The target is SSU72, the RNA polymerase II subunit A C-terminal domain phosphatase.

Target sequence: MVKFAVICASNMNRSMEAHYQLKKHGYNIQSFGTGSAVRLPGPTANQPNIYNFGTPYNKIHSDLKTQDKALYTRNGLLMMLDRNRNVKAAPQRFHDDSRPFDVIFTCEERVFDAVCEELLARAGVNSRPVHVINVDIEDNHKESVIGAKTILELARQIVASRDLERDMDFIIEDVQTRMPHRLLYTMAFY

Starting nanobody (both chains are numbered sequentially): QVQLVESGGGLVQAGGSLRLSCTASGRTSSIRIMAWFRQAPGKERDRVSAITIRSGRTWYHDSVKGRFTISRDNAKNTVYLQMNSLKPEDTAVYYCAALVVSVTGGVGSTFYWGQGTQVTVSS

Folding the sequences together gives this model.
């Protein structure tokens, strides 16, 4: 069984839509963020909502609803948090979790770089390959849904492969030509 | 598609310093991380330090933290390892490594090694 992870900055939107979709299709999936904190839009650009990783999605939902229900209904954050709390309890930070994965999806290049750095720091005596695939996804609702379809297709082809190390280049090329997202790929060791 | 050449190794007394260099050539725009590894006689190759090329974030093995400093010169496609307060247990062949990315599903290795440079620390 292939162990998947999907990672964005805050473990709120892009990684959670992909987590929801892969979980719904029966894949072995976890999700994380790489940031130092969970960052969400606030009333203005200068007033973001900041939470620690580990703060339950249910608590974040309640806080934002109390702060300004109309605003956070209109910008879609309450709906996003409803989806999130049905997938898992709280946003999790990749650096705080030591579980091994076979394939890691990232949602932007900064996250890709951070994940590869962390994997290099974890490398042990029995280094095993981990495939890291970046799917550039803009952090908004529409693009997170489209991006999750690309991640789901990648997961489908990965699970169907009889020899992933042989097949990954073909899988990447096929998805790159058929779907709108720019992909980056590397194989790291841990 | 990426070649790595180390330099700066040699013999040094305990407590001394050396600076290693690693210069990359070929498809250097694909490099995301450069790192130093070392292999002492009879031991497995082990991680020493790493740097992310685009952001400059660094990592150090606990045994060298505070004594070694990794840095980069992106204009020269070069990373450096400044090794201070050297100890006999730092004696090893030091290897440069690079983690590269595939932009469009290209084939080939994603992890490249240099030939190594010998560092010997005498007591």
């Amino acid at each position: 069984m292939v162990k998947f992870a999907v990672i964005c900055a805050s473990n709120m939107n892009r990684s959670m839509e992909a987590h929801y979709q892969l979980k719904k299709h029966g894949y072995n999936i976890q999700s994380f963020g790489t940031g130092s904190a969970v960052r969400l839009p606030g009333p203005t650009a200068n007033q973001p909502n900041i939470y620690n990783f580990g703060t339950p999605y249910n608590k974040i939902h309640s806080d934002l609803k109390t702060q300004d229900k109309a605003l956070y209904t209109r910008n879609g954050l309450l709906m996003m948090l409803d989806r999130n709390r049905n997938v898992k309890a709280a946003p999790q930070r990749f650096h705080d979790d030591s579980r091994p994965f076979d394939v890691i999806f990232t949602c932007e290049e900064r996250v890709f770089d951070a994940v590869c750095e962390e994997l290099l720091a974890r490398a042990g005596v029995n280094s095993r390959p981990v495939h890291v695939i970046n799917v550039d996804i803009e952090d908004n609702h529409k693009e997170s849904v489209i991006g999750a379809k690309t991640i789901l297709e990648l997961a489908r082809q990965i699970v169907a492969s009889r020899d992933l190390e042989r097949d990954m280049d073909f899988i990447i090329e096929d998805v790159q030509t058929r779907m709108p997202h720019r992909l980056l790929y590397t194989m790291a060791f841990y | 598609q990426v070649q790595l050449v180390e330099s700066g190794g040699g013999l040094v007394q305990a407590g001394g310093s050396l600076r290693l260099s690693c210069t990359a050539s070929g498809r250097t725009s694909s490099i995301r991380i450069m790192a130093w590894f070392r292999q002492a006689p009879g031991k497995e190759r082990d991680r020493v330090s790493a740097i992310t090329i685009r952001s400059g974030r660094t990592w150090y093995h606990d045994s060298v933290k505070g004594r070694f400093t990794i840095s980069r010169d992106n204009a020269k496609n070069t990373v450096y390892l400044q090794m201070n307060s050297l100890k006999p247990e730092d004696t090893a062949v030091y290897y440069c490594a690079a983690l590269v990315v595939s932009v469009t599903g290209g084939v080939g290795s994603t992890f490249y090694w240099g030939q190594g440079t010998q560092v010997t620390v005498s007591s």

All structures and effects on binding described here are computed predictions, not measurements.

## Candidate 1: Ala50Gln

Q: Binder Ala50, in CDR2, only grazes target Leu120. Could Ala50Gln weaken the interaction?

A: Unlikely; it is predicted to strengthen it, and becomes the baseline. Gln50 brushes target Glu117 and Leu120. Binder Thr52 gains a hydrogen bond to Glu117 and binder Trp113 meets target Val125, while binder Ser102 stops packing on target Tyr185. The benefit may therefore be indirect.

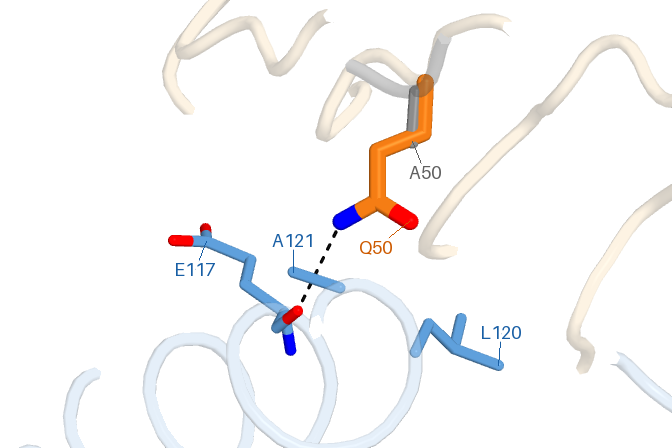
Ala50Gln near target Glu117, Leu120 and Ala121, with the old side chain gray, the new one orange and target residues blue. In every panel, a dashed line is a polar contact in that particular model; a bond that most other predictions lack is treated as absent in the text.

## Candidate 2: Val101Pro

Q: Binder Val101, in CDR3, rests against target Phe112. Is Val101Pro tolerated without loss of affinity?

A: No, predicted affinity falls. Pro101 still meets Phe112, but binder Val100 loses its backbone hydrogen bond to target Thr186, and the Val125 contact goes. Proline probably constrains the backbone beside this target strand.

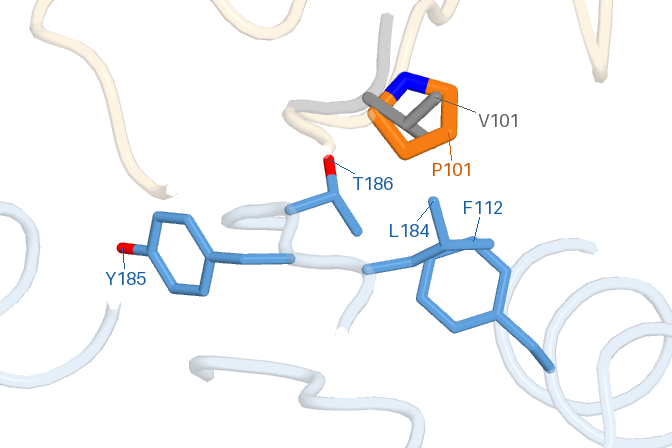
Val101Pro with target Phe112, Leu184, Tyr185 and Thr186.

## Candidate 3: Arg32Ser and Ser55Lys

Q: Binder Arg32, in CDR1, forms salt bridges with target Glu109 and Asp113; Ser55, in CDR2, skims target Glu117. Should Arg32Ser with Ser55Lys be considered a gain-of-binding variant?

A: No, predicted binding drops sharply, and no reliable pose emerges. Losing both salt bridges is a plausible cause, although the two mutations are not separated.

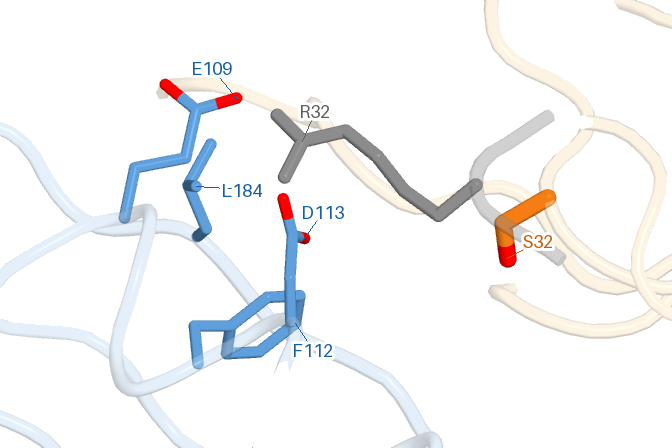
Arg32Ser with target Glu109, Phe112, Asp113 and Leu184.

## Candidate 4: Arg57Lys

Q: Binder Arg57, in CDR2, pairs with the charge of target Glu117. How is binding affected by Arg57Lys?

A: Hardly at all in the prediction, so the baseline stays. Lys57 keeps the salt bridge, suggesting that either positive side chain serves. Binder Val101 and Val107 gain packing on target Leu184 and Asp169 respectively, while the Val125 contact lapses.

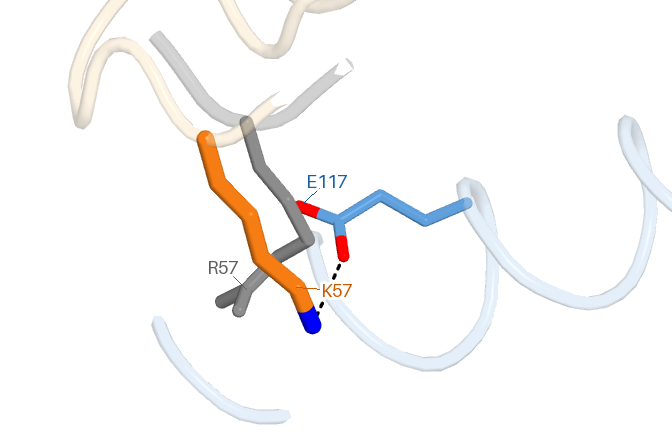
Arg57Lys beside target Glu117.

## Candidate 5: Thr52Tyr

Q: Binder Thr52, in CDR2, lies against target Asp113 and Glu117 and hydrogen-bonds to the latter. Could Thr52Tyr weaken the interaction?

A: Yes, it likely weakens it greatly. The complex can no longer be modelled with confidence. An aromatic ring is probably too bulky for a spot so close to the target helix.

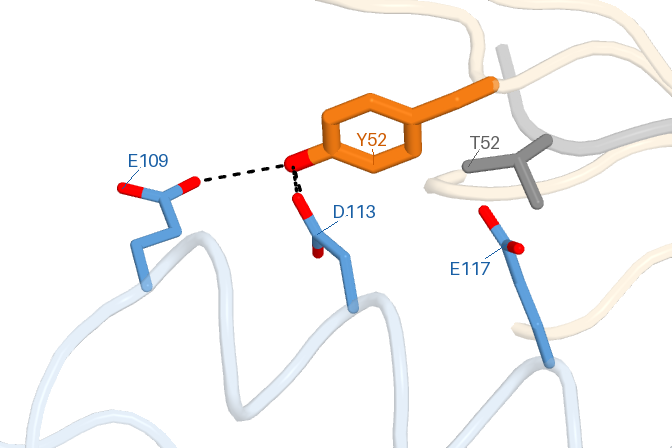
Thr52Tyr with target Glu109, Asp113 and Glu117.

## Candidate 6: Arg54Phe and Thr104Tyr

Q: Binder Arg54, in CDR2, makes a salt bridge with target Glu109; Thr104, in CDR3, lightly touches target Asp169, Ile172 and Glu173. Is Arg54Phe with Thr104Tyr tolerated without loss of affinity?

A: No, much of the predicted affinity is lost. Phe54 merely brushes target Asp113, and the Val125 contact disappears. Tyr104 packs on target Gln176 and binder Thr110 on target Met187. This added packing may fail to repay the missing salt bridge, but either mutation could be responsible.

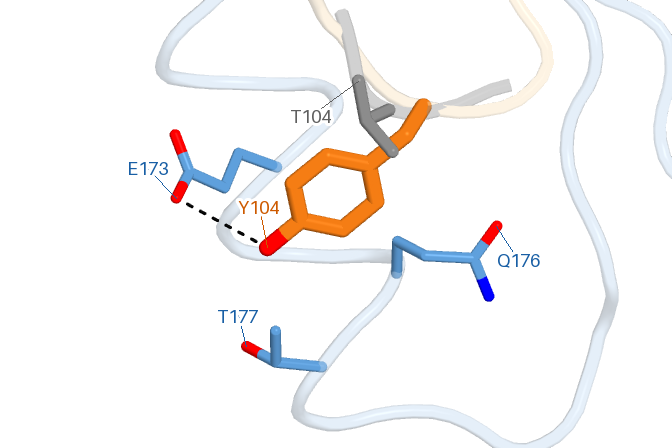
Thr104Tyr with target Glu173, Gln176 and Thr177.

## Candidate 7: Gly105Pro

Q: Binder Gly105, in CDR3, grazes target Asp169 and Ile172. Should Gly105Pro be considered a gain-of-binding variant?

A: No, it is expected to lose binding. Pro105 grazes only Asp169, binder Thr110 stops packing on target Thr186, and the Val125 contact goes. The loop may need glycine's backbone freedom.

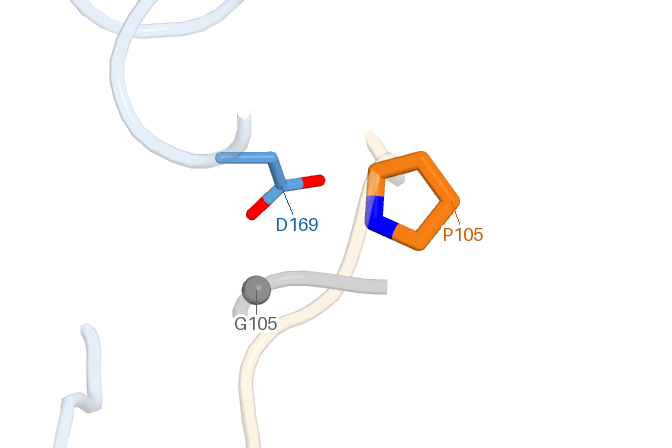
Gly105Pro near target Asp169, with the old binder laid onto the new pose.

## Candidate 8: Ile33Gly

Q: Binder Ile33, in CDR1, nestles against target Cys116, Glu117 and Leu120. How is binding affected by Ile33Gly?

A: Very negatively in the prediction, which yields no dependable pose. Removing the side chain probably leaves a gap over the helix's hydrophobic patch and may also loosen CDR1.

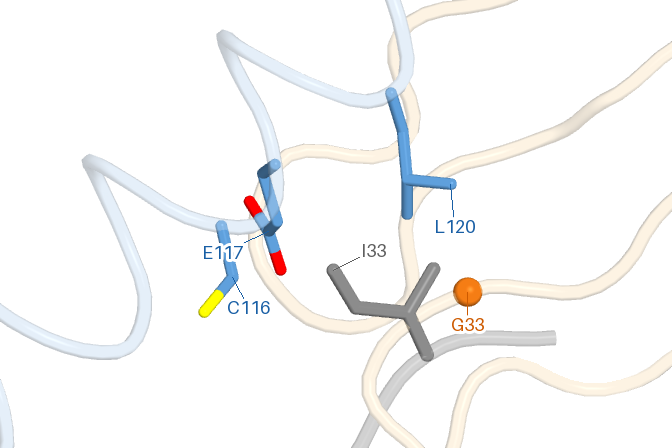
Ile33Gly with target Cys116, Glu117 and Leu120.

## Candidate 9: Leu99Gln and Ser102Gln

Q: In the binder's CDR3, Leu99 packs against target Cys116, and Ser102 hydrogen-bonds to target Tyr185, backbone to backbone. Could Leu99Gln with Ser102Gln weaken the interaction?

A: Yes, a large loss is predicted. Gln102 keeps the backbone bond, but Gln99 makes only glancing contacts. Binder Gln50 gains packing on target Leu120, while binder Thr52 loses it on Glu117 and the Val125 contact lapses. A polar amide may suit the Cys116 patch poorly, though neither mutation is tested alone.

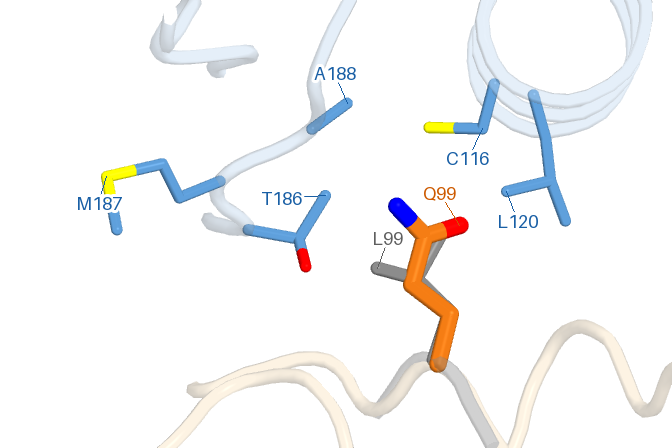
Leu99Gln with target Cys116, Leu120, Thr186, Met187 and Ala188.

## Candidate 10: Val103Thr

Q: Binder Val103, in CDR3, leans on target Leu184. Is Val103Thr tolerated without loss of affinity?

A: Yes, predicted affinity is about unchanged, and the mutation is not kept. Thr103 trades that packing for a backbone hydrogen bond to target Gln176, apparently an even exchange.

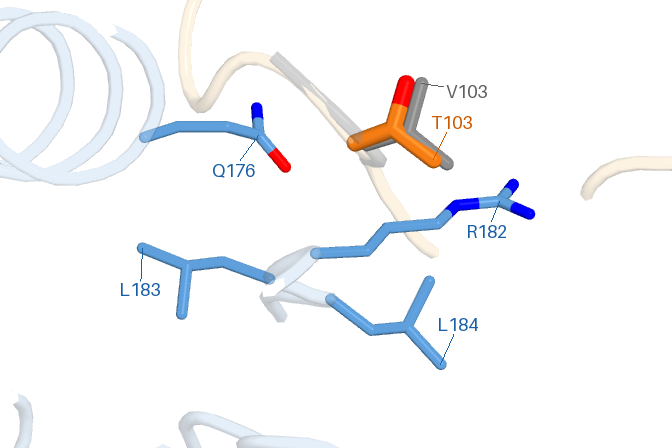
Val103Thr with target Gln176, Arg182, Leu183 and Leu184.

## Candidate 11: Val103Ile

Q: Binder Val103 still leans on target Leu184 in the baseline. Should Val103Ile be considered a gain-of-binding variant?

A: No, the computed effect is roughly neutral, so valine stays. Ile103 only skims target Ile172, Gln176, Leu183 and Leu184, and the Val125 contact drops out. Close packing here seems dispensable.

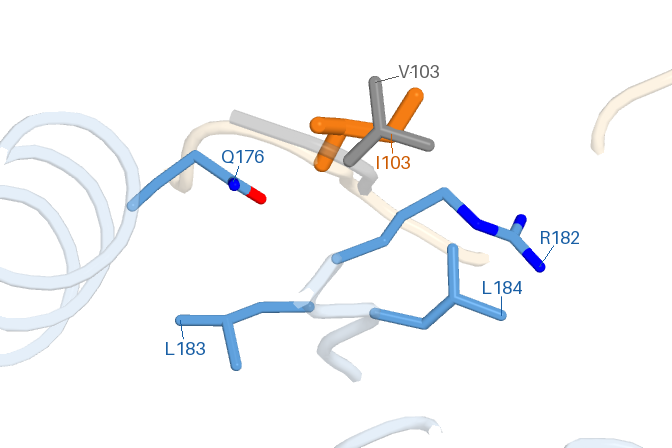
Val103Ile with target Gln176, Arg182, Leu183 and Leu184.

## Candidate 12: Val101Ala

Q: Binder Val101 sits against target Phe112. How is binding affected by Val101Ala?

A: Positively, by prediction, and this becomes the baseline. Ala101 packs on both Phe112 and target Leu184. A small side chain may let CDR3 settle closer without proline's backbone constraint. The Val125 contact is lost even here, so it probably matters little.

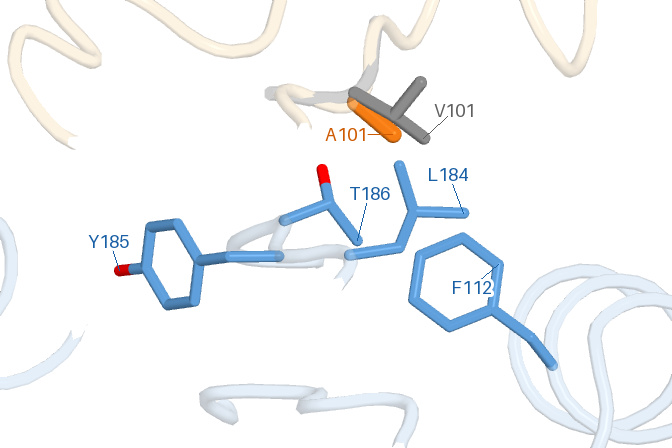
Val101Ala with target Phe112, Leu184, Tyr185 and Thr186.

## Candidate 13: Thr52Val

Q: Binder Thr52 packs against target Asp113 and Glu117, with a hydrogen bond to Glu117. Could Thr52Val weaken the interaction?

A: Yes, it likely does. Val52 preserves the packing but loses the hydrogen bond. Since the two residues are similar in shape, threonine's hydroxyl appears to make the difference on this acidic surface.

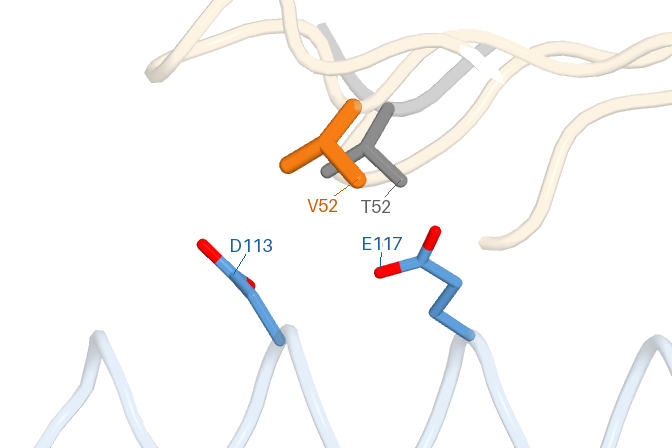
Thr52Val with target Asp113 and Glu117.

## Candidate 14: Ser102Thr and Val103Thr

Q: Binder Ser102 bonds to the backbone of target Tyr185, and Val103 now only brushes target Gln176, Leu183 and Leu184. Is Ser102Thr with Val103Thr tolerated without loss of affinity?

A: Yes, and predicted affinity even improves; both mutations join the baseline. Thr102 retains the Tyr185 bond, and Thr103 adds a backbone hydrogen bond to Gln176. Threonine's preference for extended backbones may help pairing with the target strand. Val103Thr alone was neutral, but on an earlier baseline, so the credit cannot be divided.

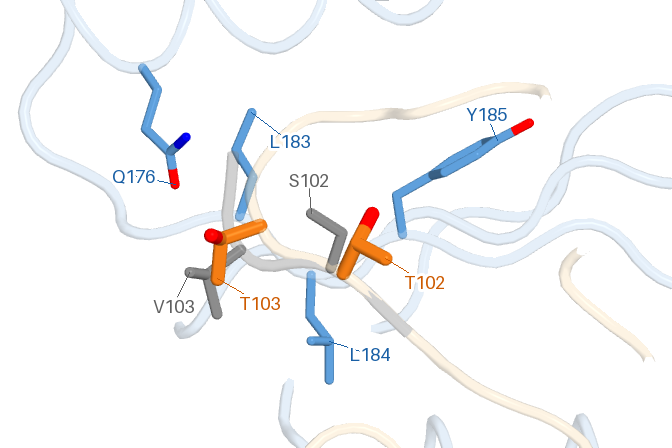
Ser102Thr and Val103Thr with target Gln176, Leu183, Leu184 and Tyr185.

## Candidate 15: Thr52Ala and Val107Pro

Q: Binder Thr52 holds its packing on target Asp113 and Glu117 and its bond to Glu117; Val107, in CDR3, grazes target Asp169. Should Thr52Ala with Val107Pro be considered a gain-of-binding variant?

A: No, modelled binding declines. Ala52 scarcely reaches Glu117, and Pro107 has no consistent target contact. The missing hydroxyl is a likely contributor, as with Thr52Val.

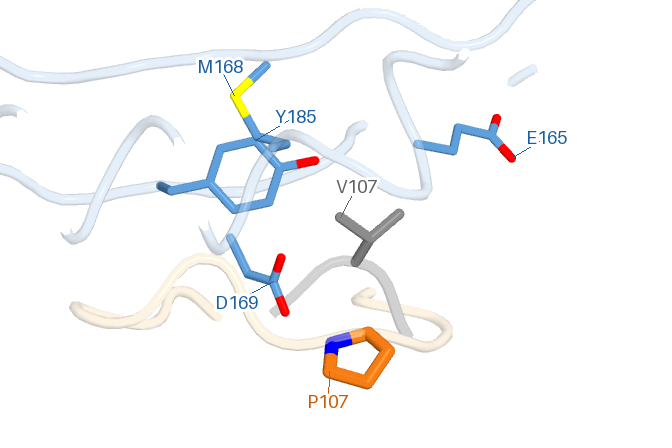
Val107Pro with target Glu165, Met168, Asp169 and Tyr185.

## Candidate 16: Leu99Ile

Q: Binder Leu99 rests on target Cys116. How is binding affected by Leu99Ile?

A: Negatively, according to the prediction. Ile99 packs on target Leu120 instead, as does binder Phe37, and binder Thr110 gains a hydrogen bond to target Thr186. These additions do not compensate, suggesting that leucine's fit against Cys116 matters more than hydrophobicity alone.

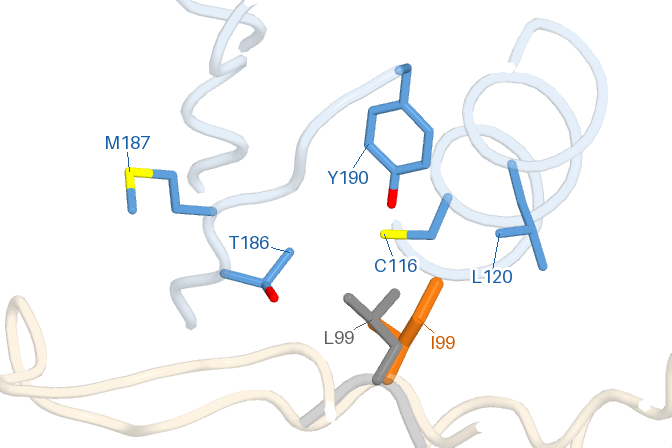
Leu99Ile with target Cys116, Leu120, Thr186, Met187 and Tyr190.

## Candidate 17: Arg57Lys and Val107Pro

Q: Binder Arg57 forms a salt bridge with target Glu117, and Val107 lightly touches target Asp169. Could Arg57Lys with Val107Pro weaken the interaction?

A: Unlikely; predicted binding stays similar, and the baseline stands. Both contacts survive, though binder Gln50 stops packing on target Leu120. Proline seems acceptable at 107, pointing to Thr52Ala as the main cost in candidate 15.

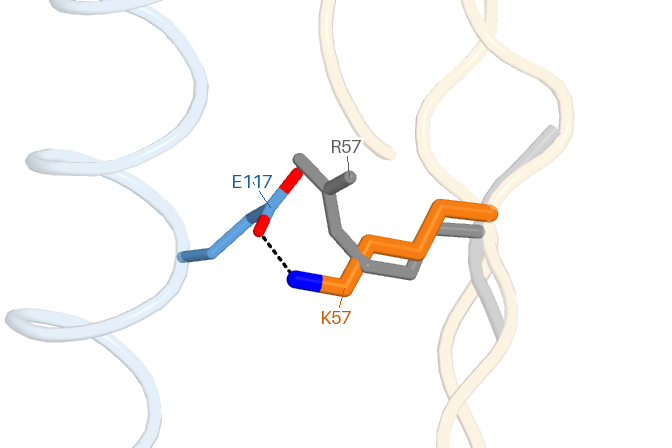
Arg57Lys next to target Glu117.

## Candidate 18: Arg32Lys and Thr102Ser

Q: Binder Arg32 bridges target Glu109 and Asp113, and Thr102 pairs with the backbone of target Tyr185. Is Arg32Lys with Thr102Ser tolerated without loss of affinity?

A: No, predicted affinity falls steeply. Lys32 keeps the Glu109 salt bridge and packs on target Phe112 but loses Asp113; Ser102 keeps its backbone bond. Arginine's broad charged group may be needed to span both acids, though reverting position 102 could also contribute.

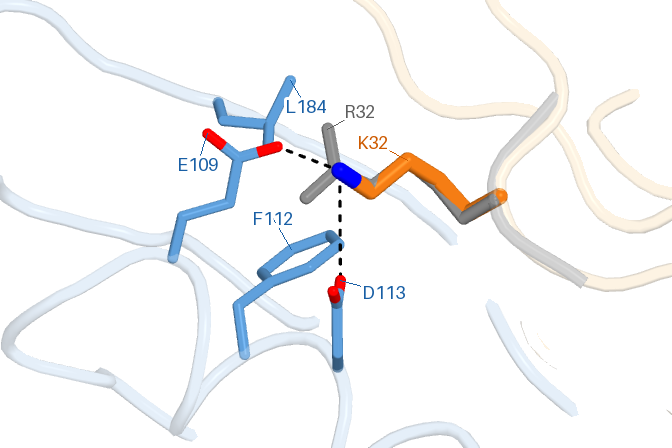
Arg32Lys with target Glu109, Phe112, Asp113 and Leu184.

## The resulting design

The best design is candidate 14, carrying Ala50Gln, Val101Ala, Ser102Thr and Val103Thr. It is predicted to bind far better than the starting nanobody, with a confidently modelled interface.

Final sequence: QVQLVESGGGLVQAGGSLRLSCTASGRTSSIRIMAWFRQAPGKERDRVSQITIRSGRTWYHDSVKGRFTISRDNAKNTVYLQMNSLKPEDTAVYYCAALVATTTGGVGSTFYWGQGTQVTVSS

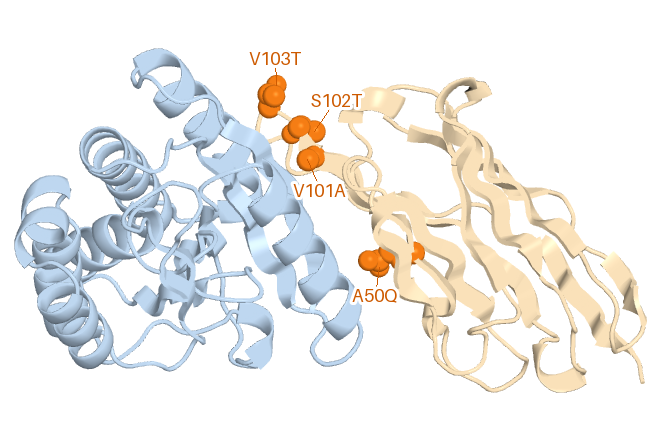
The final complex, with the target pale blue, the binder pale orange and side chains that differ from the start as orange spheres.

## What SSU72 wants from a binder

On the target's acidic helix, the predictions favor binder Arg32 spanning Glu109 and Asp113, Arg54 facing Glu109, and arginine or lysine at 57 facing Glu117. Binder position 52 wants threonine, which is compact and can hydrogen-bond to Glu117. The neighboring target patch of Cys116 and Leu120 suits binder Ile33, Leu99 and Gln50.

Along the target strand, they favor backbone hydrogen bonds from binder Val100 to Thr186 and binder Thr102 to Tyr185, with a small Ala101 against target Phe112 and Leu184. Thr103 accompanies Thr102 in the best design, though binder positions 103 and 107 appear fairly permissive.

The predictions argue against proline at binder 101 or 105, glycine at 33, isoleucine at 99, and bulk or a missing hydroxyl at 52. Replacing Arg32 or Arg54 also looks risky, although that evidence comes only from paired mutations.